# Fitting an antibody to the strands and helices of a YutD protein

The target is a YutD family protein from the Terrabacteria group, possibly a single domain of it. The binder, an antibody Fv, covers a surface made of strands, a neighboring helical stretch and a few loops, where charged side chains mingle with hydrophobic ones.

Target sequence: MIIVNGKVFELVKEYREAFNEQVFREKYTEALDKYDVIVGDISSNILRLKGFTTKDPTSPNYVKNIPDYINESCNYNCPYFILKRVKNNE

Starting Fv: VH: QVQLVQSGAEVKKPGASVKVSCKASGYDFDEFDISWVRQAPGQGIEWMGWILPELGLTNYAQKVQGRVTMTTDRSTSTAYMDLRSLRSDDTAVYYCARELTIDSPDDEEAFGMDVWGQGTTVTVSS VL: DVVMTQSPLSLPVTLGQPASISCRSSQSLQDSNGKNYLNWFQQRPGQSPRRLIYKGSNRSSGVPDRFSGSGSGTDFTLKISRVEAEDVGFYYCMQTFSIPKTFGGGTKVEIK

Predicted structure:
């Protein structure tokens, strides 16, 4: 369970031990507040975060676009993780 | 006890489709990916892809991209692999196997296909 | 794709003698923390594969201590210190460092 900027997230996928909570907190920005899924990838030793949504299938950030993002950004082979927002209590 | 039980053998003609089921029991279905692999007669093992049940997120091997669909029914803890436009070189034993979704030091033993189904023979012949 | 090369392809052994199987990858399977993303599997005749070793050298629960894994980076070895009749079958390495996951071609262990 991860709490950042008043939001509660659960780690639901981690590939090659990509998740570091302190680095995630340092990279988190308020632009991510509106998303209920966050993908983090480590390309060239730099963590990048991108927000996704489960709620709007027409969004360019719909969760079914996550594989395309990973392929374009980290070439399938980079470490990555996926966080899912949880409700007020864990 | 942790178990993956697959559907029975199938005989198909070229151009048809096959859907193999894999029912999980004895663990939290959402904590593990389901991977699908196949083994042609007298051949090695080929990975086909995985599905993350909680998000329905899939990742397919390029060789089967466009012909495969992996799905789950979380209410029955069952994974499905649907392979379309079958060819004779799709003849194989198909296995499901689970993998832990989180690569954590605390649960490393469950890493990398620790439990496998019994296999489903699919034969494609004219 | 990461190419996994096993040798030998066939390994006839005498009961009670050691056996050694080599697996080489076309790229390093070691991450920056020193972990090796390489597993070993045993497939007995007529059965599904069973994981023996994970992350290069860790024995799975219930696997006899006569099985051991070693190596790092691109070169890995599975050893059976004393082969028993039940060890007959095929052995596969698998890398999980890169997508797609890839297996070695297999090594058939048989009693001569």
């Amino acid at each position: 369970m991860i709490i950042v900027n008043g939001k509660v997230f659960e780690l639901v996928k981690e590939y090659r031990e990509a998740f570091n909570e302190q680095v995630f907190r340092e990279k988190y920005t308020e632009a991510l507040d509106k998303y209920d899924v966050i993908v983090g990838d480590i390309s060239s030793n730099i963590l990048r975060l991108k927000g996704f949504t489960t709620k709007d299938p027409t969004s360019p950030n719909y969760v079914k676009n996550i594989p395309d993002y990973i392929n374009e950004s980290c070439n399938y082979n980079c470490p990555y993780f996926i966080l899912k927002r949880v409700k007020n209590n864990e | 006890q942790v178990q993956l039980v697959q559907s029975g053998a199938e005989v198909k003609k070229p151009g048809a489709s096959v859907k193999v089921s894999c029912k999980a029991s004895g663990y939290d279905f959402d904590e593990f990916d389901i991977s699908w692999v196949r083994q042609a007669p007298g051949q090695g093992i080929e990975w086909m892809g995985w599905i993350l049940p909680e998000l329905g997120l899939t990742n397919y091997a390029q060789k089967v991209q466009g012909r495969v669909t992996m799905t789950t029914d979380r209410s029955t803890s069952t994974a499905y692999m649907d392979l379309r436009s079958l060819r004779s070189d799709d003849t194989a034993v198909y296995y499901c196997a689970r993998e832990l979704t989180i690569d954590s030091p605390d649960d490393e033993e469950a890493f990398g296909m620790d439990v496998w189904g019994q296999g489903t023979t699919v034969t494609v012949s004219s | 794709d990461v190419v996994m090369t096993q040798s030998p392809l066939s390994l006839p052994v005498t009961l009670g003698q050691p056996a050694s199987i080599s697996c080489r990858s076309s790229q390093s399977l070691q991450d920056s923390n020193g972990k090796n993303y390489l597993n070993w599997f045993q497939q007995r005749p007529g059965q599904s594969p069973r994981r023996l070793i994970y992350k290069g050298s860790n024995r799975s629960s219930g696997v006899p201590d006569r099985f051991s894994g070693s190596g790092s980076g691109t070169d890995f070895t599975l050893k059976i210190s004393r082969v028993e009749a039940e060890d007959v079958g095929f052995y596969y390495c698998m890398q999980t460092f890169s997508i797609p996951k890839t297996f070695g071609g297999g090594t058939k262990v048989e009693i001569k």

Numbering is sequential along each chain. Binder residues are marked VH or VL, and unmarked residues belong to the target.

At the start, CDR-H3 runs along the strand from L11 to E14. CDR-H2 reaches K13, K84 and the helical residues I66 and P67, while VL meets Y15, R16, E17 and N77. Each variant is compared with the baseline, the best design so far. All structures and binding effects here are computed, and none has been tested experimentally.

## VH L55S + D103N + S104K

The short version for VH L55S + D103N + S104K: likely much worse binding. In the baseline, VH L55 rests against K84, VH D103 hydrogen bonds to the backbone at E14, R16 and E17, and VH S104 has no steady partner. The variant cannot be placed reliably on the target, so no single substitution can be blamed. The starting design remains the baseline.

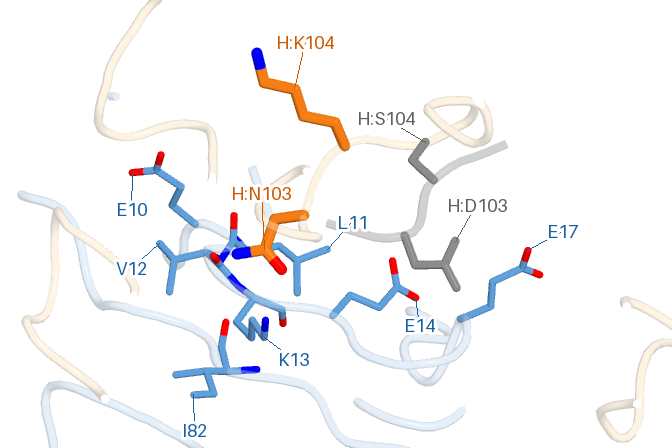
VH D103N and S104K laid onto the earlier pose near K13, E14 and E17, with old side chains in gray, new ones in orange and target residues in blue. Here and below, any dashes link polar atoms that lie close in one sampled model; the text counts only contacts that most of the models share.

## VL I99Y

Per the model, binding after VL I99Y moves upward. The isoleucine in CDR-L3 only grazes Y15, Y76 and N77, whereas tyrosine settles against Y15 and Y76. Its longer reach probably closes a gap beside these aromatic residues. The substitution joins the baseline.

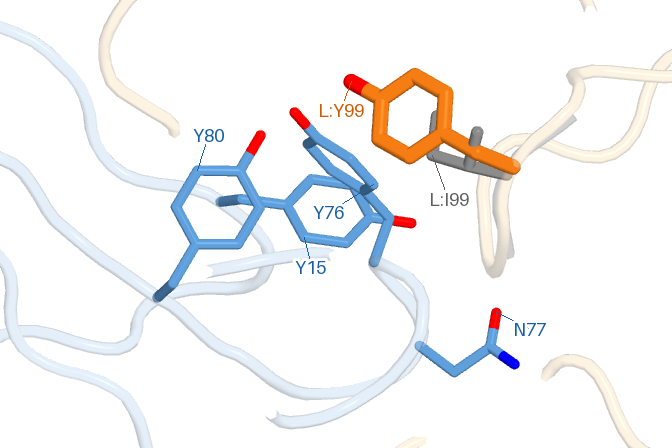
VL I99Y beside Y15, Y76, N77 and Y80.

## VH T101Y

Introducing VH T101Y is predicted to lower binding sharply. The threonine in CDR-H3 hydrogen bonds to the backbone of V12 and pairs its own backbone with that of E14. Tyrosine keeps only the E14 bond, and its ring may be too bulky for a spot so close to the strand. Threonine stays.

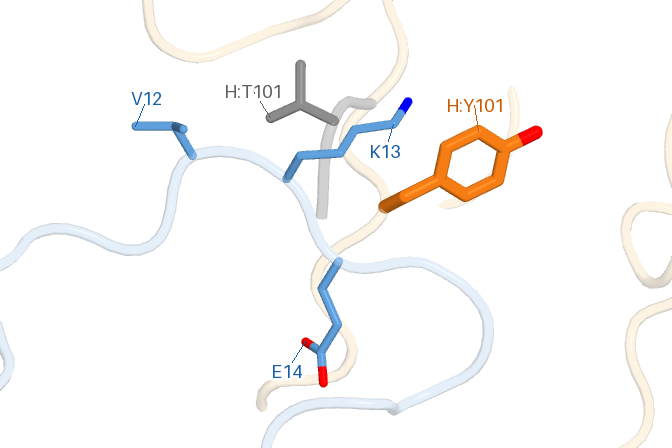
VH T101Y beside V12, K13 and E14.

## VH T101D

Looking at VH T101D, the predicted binding verdict is unfavorable. Aspartate gains a salt bridge with K13 but gives up both of threonine's hydrogen bonds, and nearby VH D103 loses its backbone pairing with E14. The new charge pair apparently cannot pay for a looser hold on the strand, and the baseline stands.

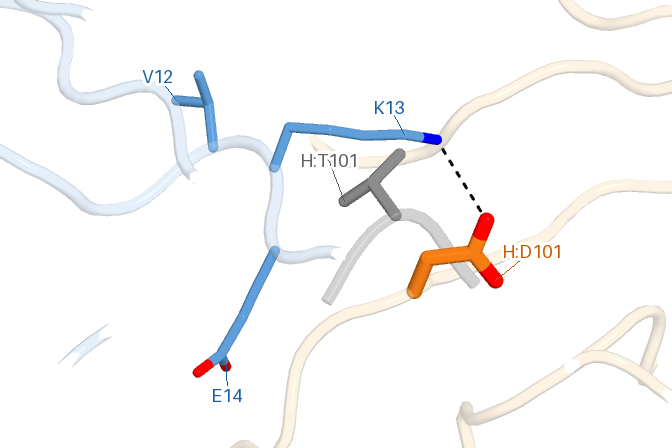
VH T101D with V12, K13 and E14.

## VH E31S + L57I + T101P

With VH E31S + L57I + T101P, the binder may well bind more avidly, according to the model. VH position 31 has no steady contact before or after. VH I57 touches both I66 and P67, where the baseline leucine reaches only I66. VH P101 gives up the hydrogen bond to V12 but keeps the E14 pairing and leans on K13.

Proline's compact, rigid ring may suit a loop lying against a strand, although some contacts elsewhere are lost and the credit cannot be divided. All three substitutions carry forward.

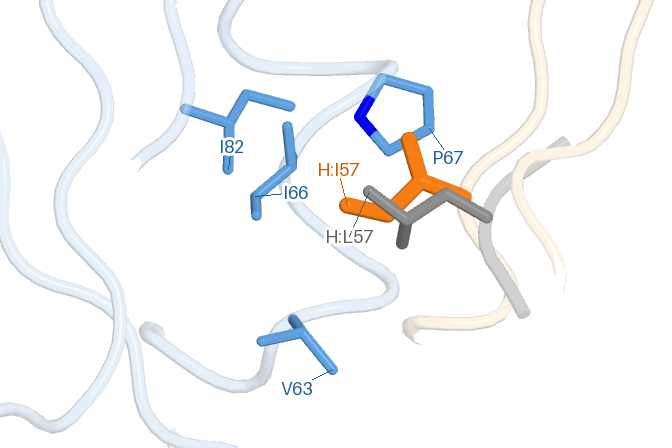
VH L57I among V63, I66, P67 and I82.

## VH T58A

The short version for VH T58A: likely better binding. Both residues merely brush P67, but their CDR-H2 neighbors gain contacts: VH L52 with K13, VH E54 with V12 and VH I57 with V63. The smaller side chain may let the whole loop sit closer. Alanine enters the baseline.

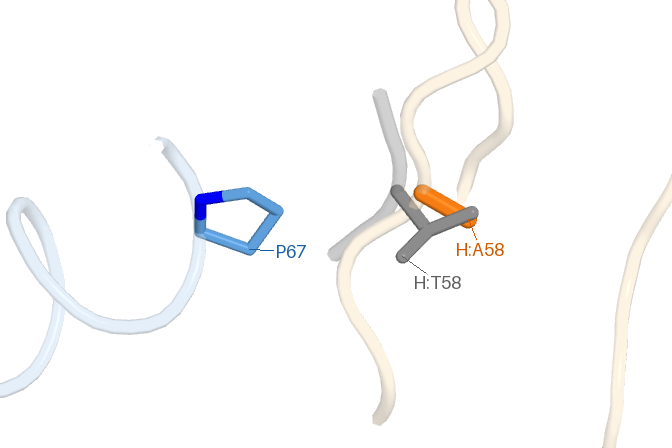
VH T58A next to P67.

## VH L52Y

Per the model, binding after VH L52Y moves steeply downward. Leucine lies against K13, while tyrosine meets V12 instead. VH E54 and VH I57 lose their contacts with V12 and V63, and VH N59 loses a hydrogen bond to N71. The larger ring seems to dislodge the surrounding loop, so leucine stays.

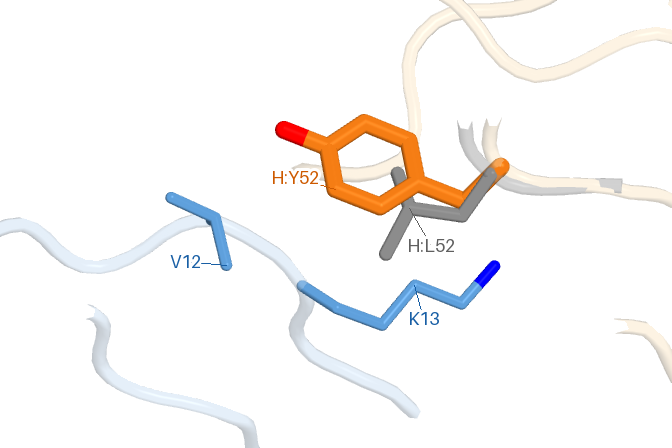
VH L52Y beside V12 and K13.

## VH L55G

Introducing VH L55G is expected to weaken binding greatly. The leucine spans V37 and K84, and with glycine no dependable pose emerges. Removing the side chain probably costs a hydrophobic anchor and loosens the loop. This fits the earlier variant containing VH L55S. The baseline is unchanged.

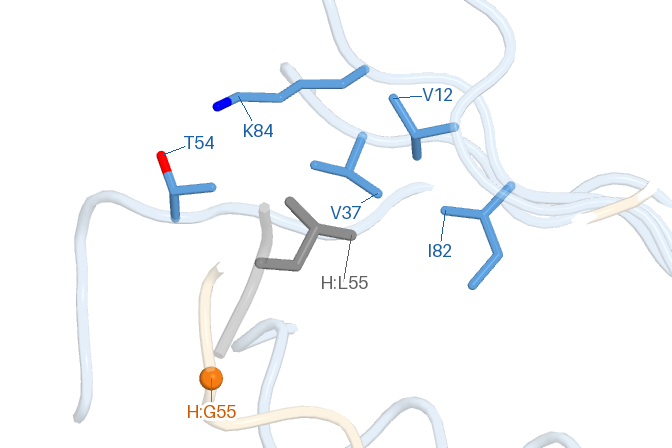
VH L55G laid onto the earlier pose, near V37, I82 and K84.

## VL P100Q

Looking at VL P100Q, the computed binding verdict is neutral. Neither residue has a lasting contact with the target, and a few shifts elsewhere bring no clear net benefit. Proline is retained.

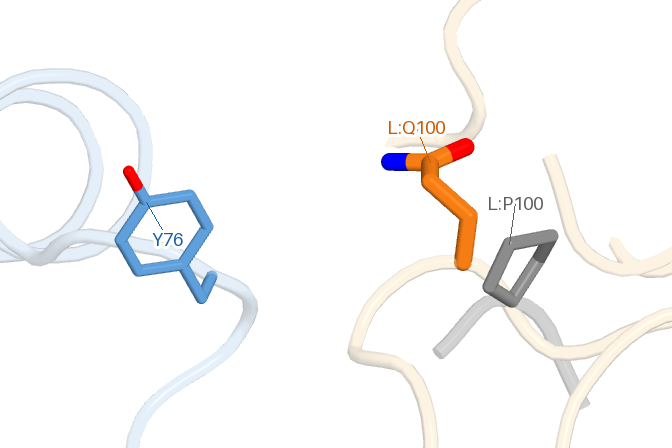
VL P100Q with Y76.

## VH L52N

With VH L52N, the binder may well bind far less avidly, the model suggests. Asparagine loses leucine's contact with K13 and hardly reaches V12, while VH L55 comes away from V37 and K84. Together with the tyrosine result, this suggests that the position needs a medium-sized nonpolar side chain to support CDR-H2. Leucine stays again.

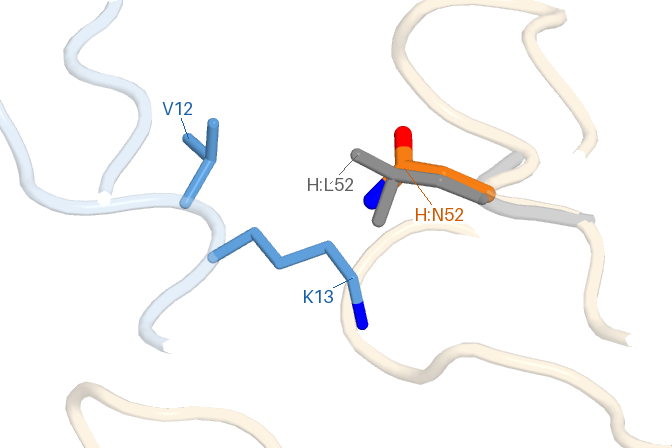
VH L52N with V12 and K13.

## VH L52A + VH N59L + VL S98A

The short version for VH L52A + VH N59L + VL S98A: likely much worse binding. The substitutions remove the leucine against K13 and the polar side chains at two positions that hydrogen bond to N71 and R16. The model finds no convincing placement. Losing VH L52 is a plausible cause, but any of the three could contribute, and none is kept.

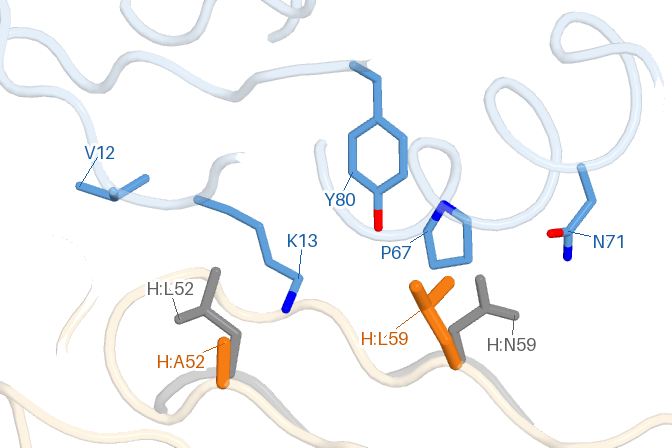
VH N59L and L52A laid onto the earlier pose, near V12, K13, P67 and N71.

## VH P101R

Per the model, binding after VH P101R moves downward. Arginine keeps the V12 contact and E14 pairing, and even adds a hydrogen bond to the V12 backbone, but it loses proline's contact with K13. A flexible, positive side chain may sit poorly beside that lysine. The substitutions tried here all fit a preference for something compact and uncharged, and proline remains.

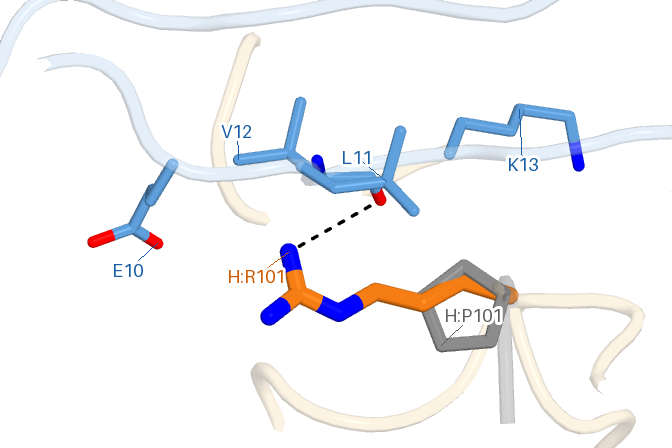
VH P101R along E10, L11, V12 and K13.

## VH G56L

Introducing VH G56L is predicted to lower binding substantially. Glycine's backbone hydrogen bonds to K64, whereas leucine makes only glancing contact. Glycine can adopt backbone angles that strain other residues, and this part of CDR-H2 may depend on that freedom. It stays in the baseline.

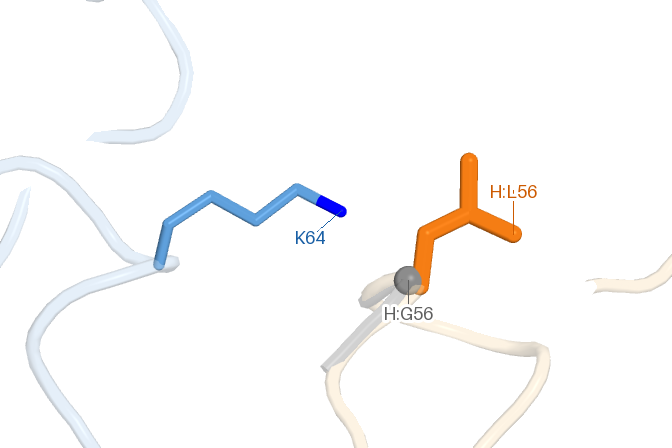
VH G56L next to K64.

## VH A58F

Looking at VH A58F, the modeled binding verdict is strongly unfavorable. Phenylalanine makes fuller contact with P67 than alanine does, but VH L52 loses K13, VH E54 loses V12 and VH L55 loses V37. The ring probably props the loop away from the target, mirroring the gain from shrinking this residue. Alanine is kept.

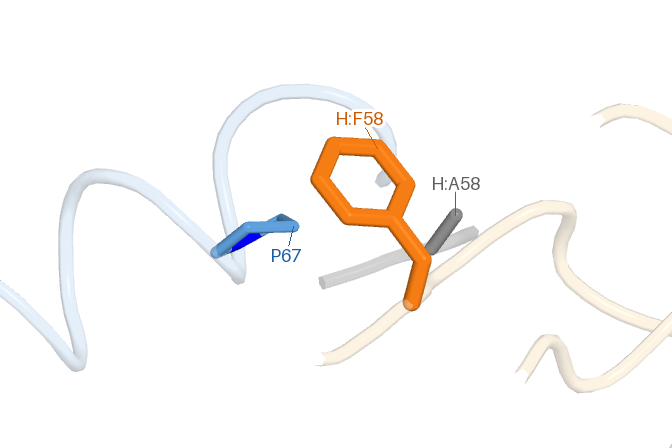
VH A58F next to P67.

## VL Y99Q

With VL Y99Q, the binder may well bind just as before, by the model's estimate. Glutamine preserves the contact with Y15 and the backbone hydrogen bond to N77, and adds one to Y15. An aromatic ring therefore seems optional if the side chain can reach Y15. With no clear gain, tyrosine stays.

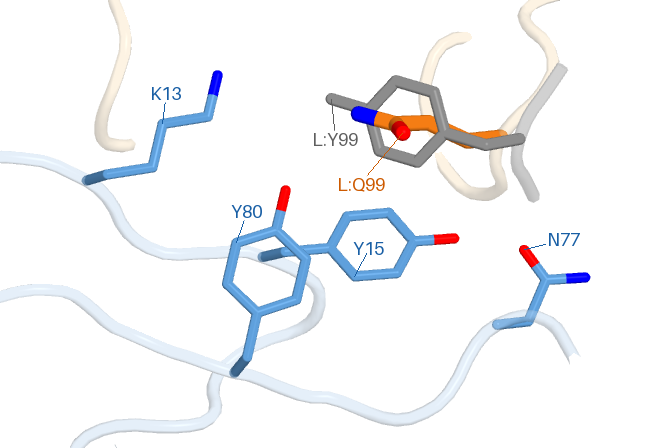
VL Y99Q among K13, Y15, N77 and Y80.

## VH L52E + VL S98L + VL Y99L

The short version for VH L52E + VL S98L + VL Y99L: likely far worse binding. A charge replaces the leucine against K13, and leucines replace the serine bonded to R16 and the tyrosine beside Y15. No reliable pose results. This agrees with the other changes at VH L52, though the VL substitutions may share the cost. The baseline holds.

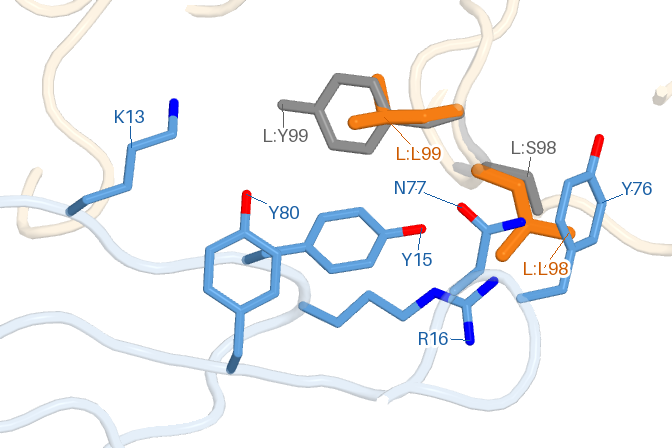
VL Y99L and S98L laid onto the earlier pose, near Y15, R16, Y76 and N77.

## VH S104R

Per the model, binding after VH S104R moves upward. Neither serine nor arginine touches the target consistently, so the contacts do not explain the gain. Arginine might affect the shape or charge of the acidic CDR-H3, but that is speculation. It joins the baseline.

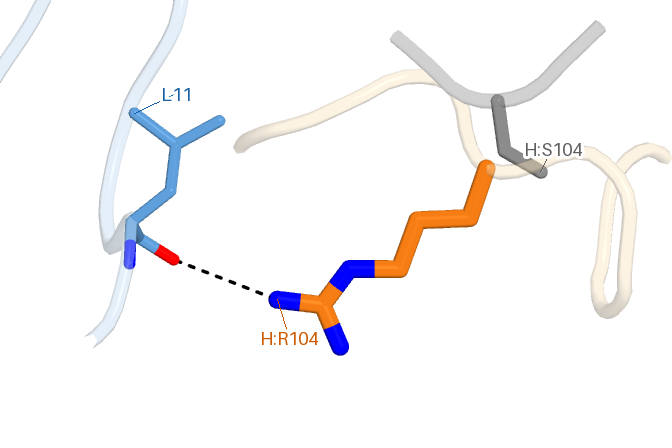
VH S104R with L11.

## VL D31L

Introducing VL D31L is expected to leave binding about the same. Leucine removes a negative charge close to E17 and lies against both R16 and E17. VL N33 gains a hydrogen bond to E17, but VL S32 loses its bonds to that residue. The gains and losses appear to cancel, and aspartate is retained.

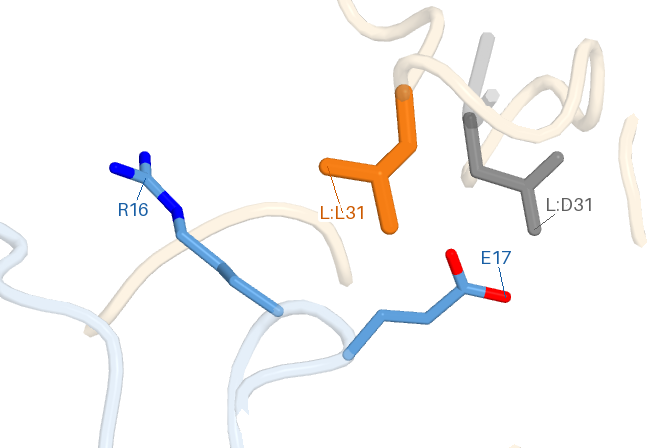
VL D31L beside R16 and E17.

## The resulting design

The best design carries VH E31S + L57I + T58A + T101P + S104R and VL I99Y. It is predicted to bind far better than the starting Fv, with a confidently modeled interface.

Final Fv: VH: QVQLVQSGAEVKKPGASVKVSCKASGYDFDSFDISWVRQAPGQGIEWMGWILPELGIANYAQKVQGRVTMTTDRSTSTAYMDLRSLRSDDTAVYYCARELPIDRPDDEEAFGMDVWGQGTTVTVSS VL: DVVMTQSPLSLPVTLGQPASISCRSSQSLQDSNGKNYLNWFQQRPGQSPRRLIYKGSNRSSGVPDRFSGSGSGTDFTLKISRVEAEDVGFYYCMQTFSYPKTFGGGTKVEIK

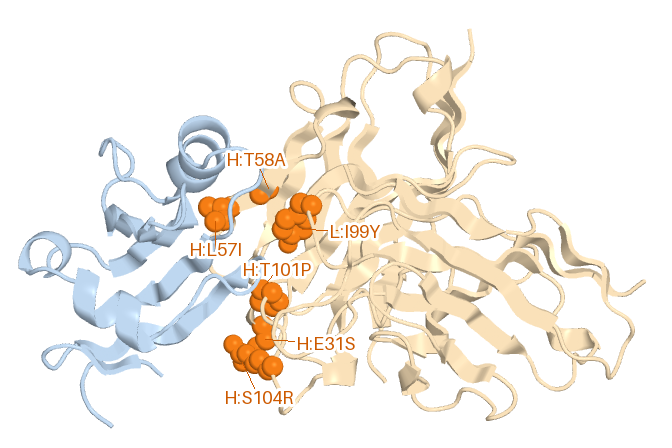
The final complex, with the target in pale blue, the binder in pale orange and side chains that differ from the start as orange spheres.

## What this target wants

The predictions favor a close fit along the strand from L11 to E14. VH I102 covers that stretch, and VH position 101 does best with a compact, uncharged residue that preserves backbone pairing with E14. K13 is a hub, forming a salt bridge with VH D33 while VH W50, VH L52 and VH P101 gather around it.

In CDR-H2, the model prefers leucine at VH 52 and VH 55, the latter against V37 and K84, beside the salt bridge from VH E54 to K84. It also prefers glycine at VH 56 and a small residue at VH 58, with aliphatic VH I57 facing V63, I66 and P67. VL is more forgiving: position 99 takes tyrosine or glutamine against Y15, and positions 31 and 100 each tolerate a swap.

The predictions argue against aromatic bulk at VH 52, 58 and 101, charge at VH 101, and stripping the CDR-H2 leucines. On this surface, a new contact seldom seems worth disturbing the ones around it.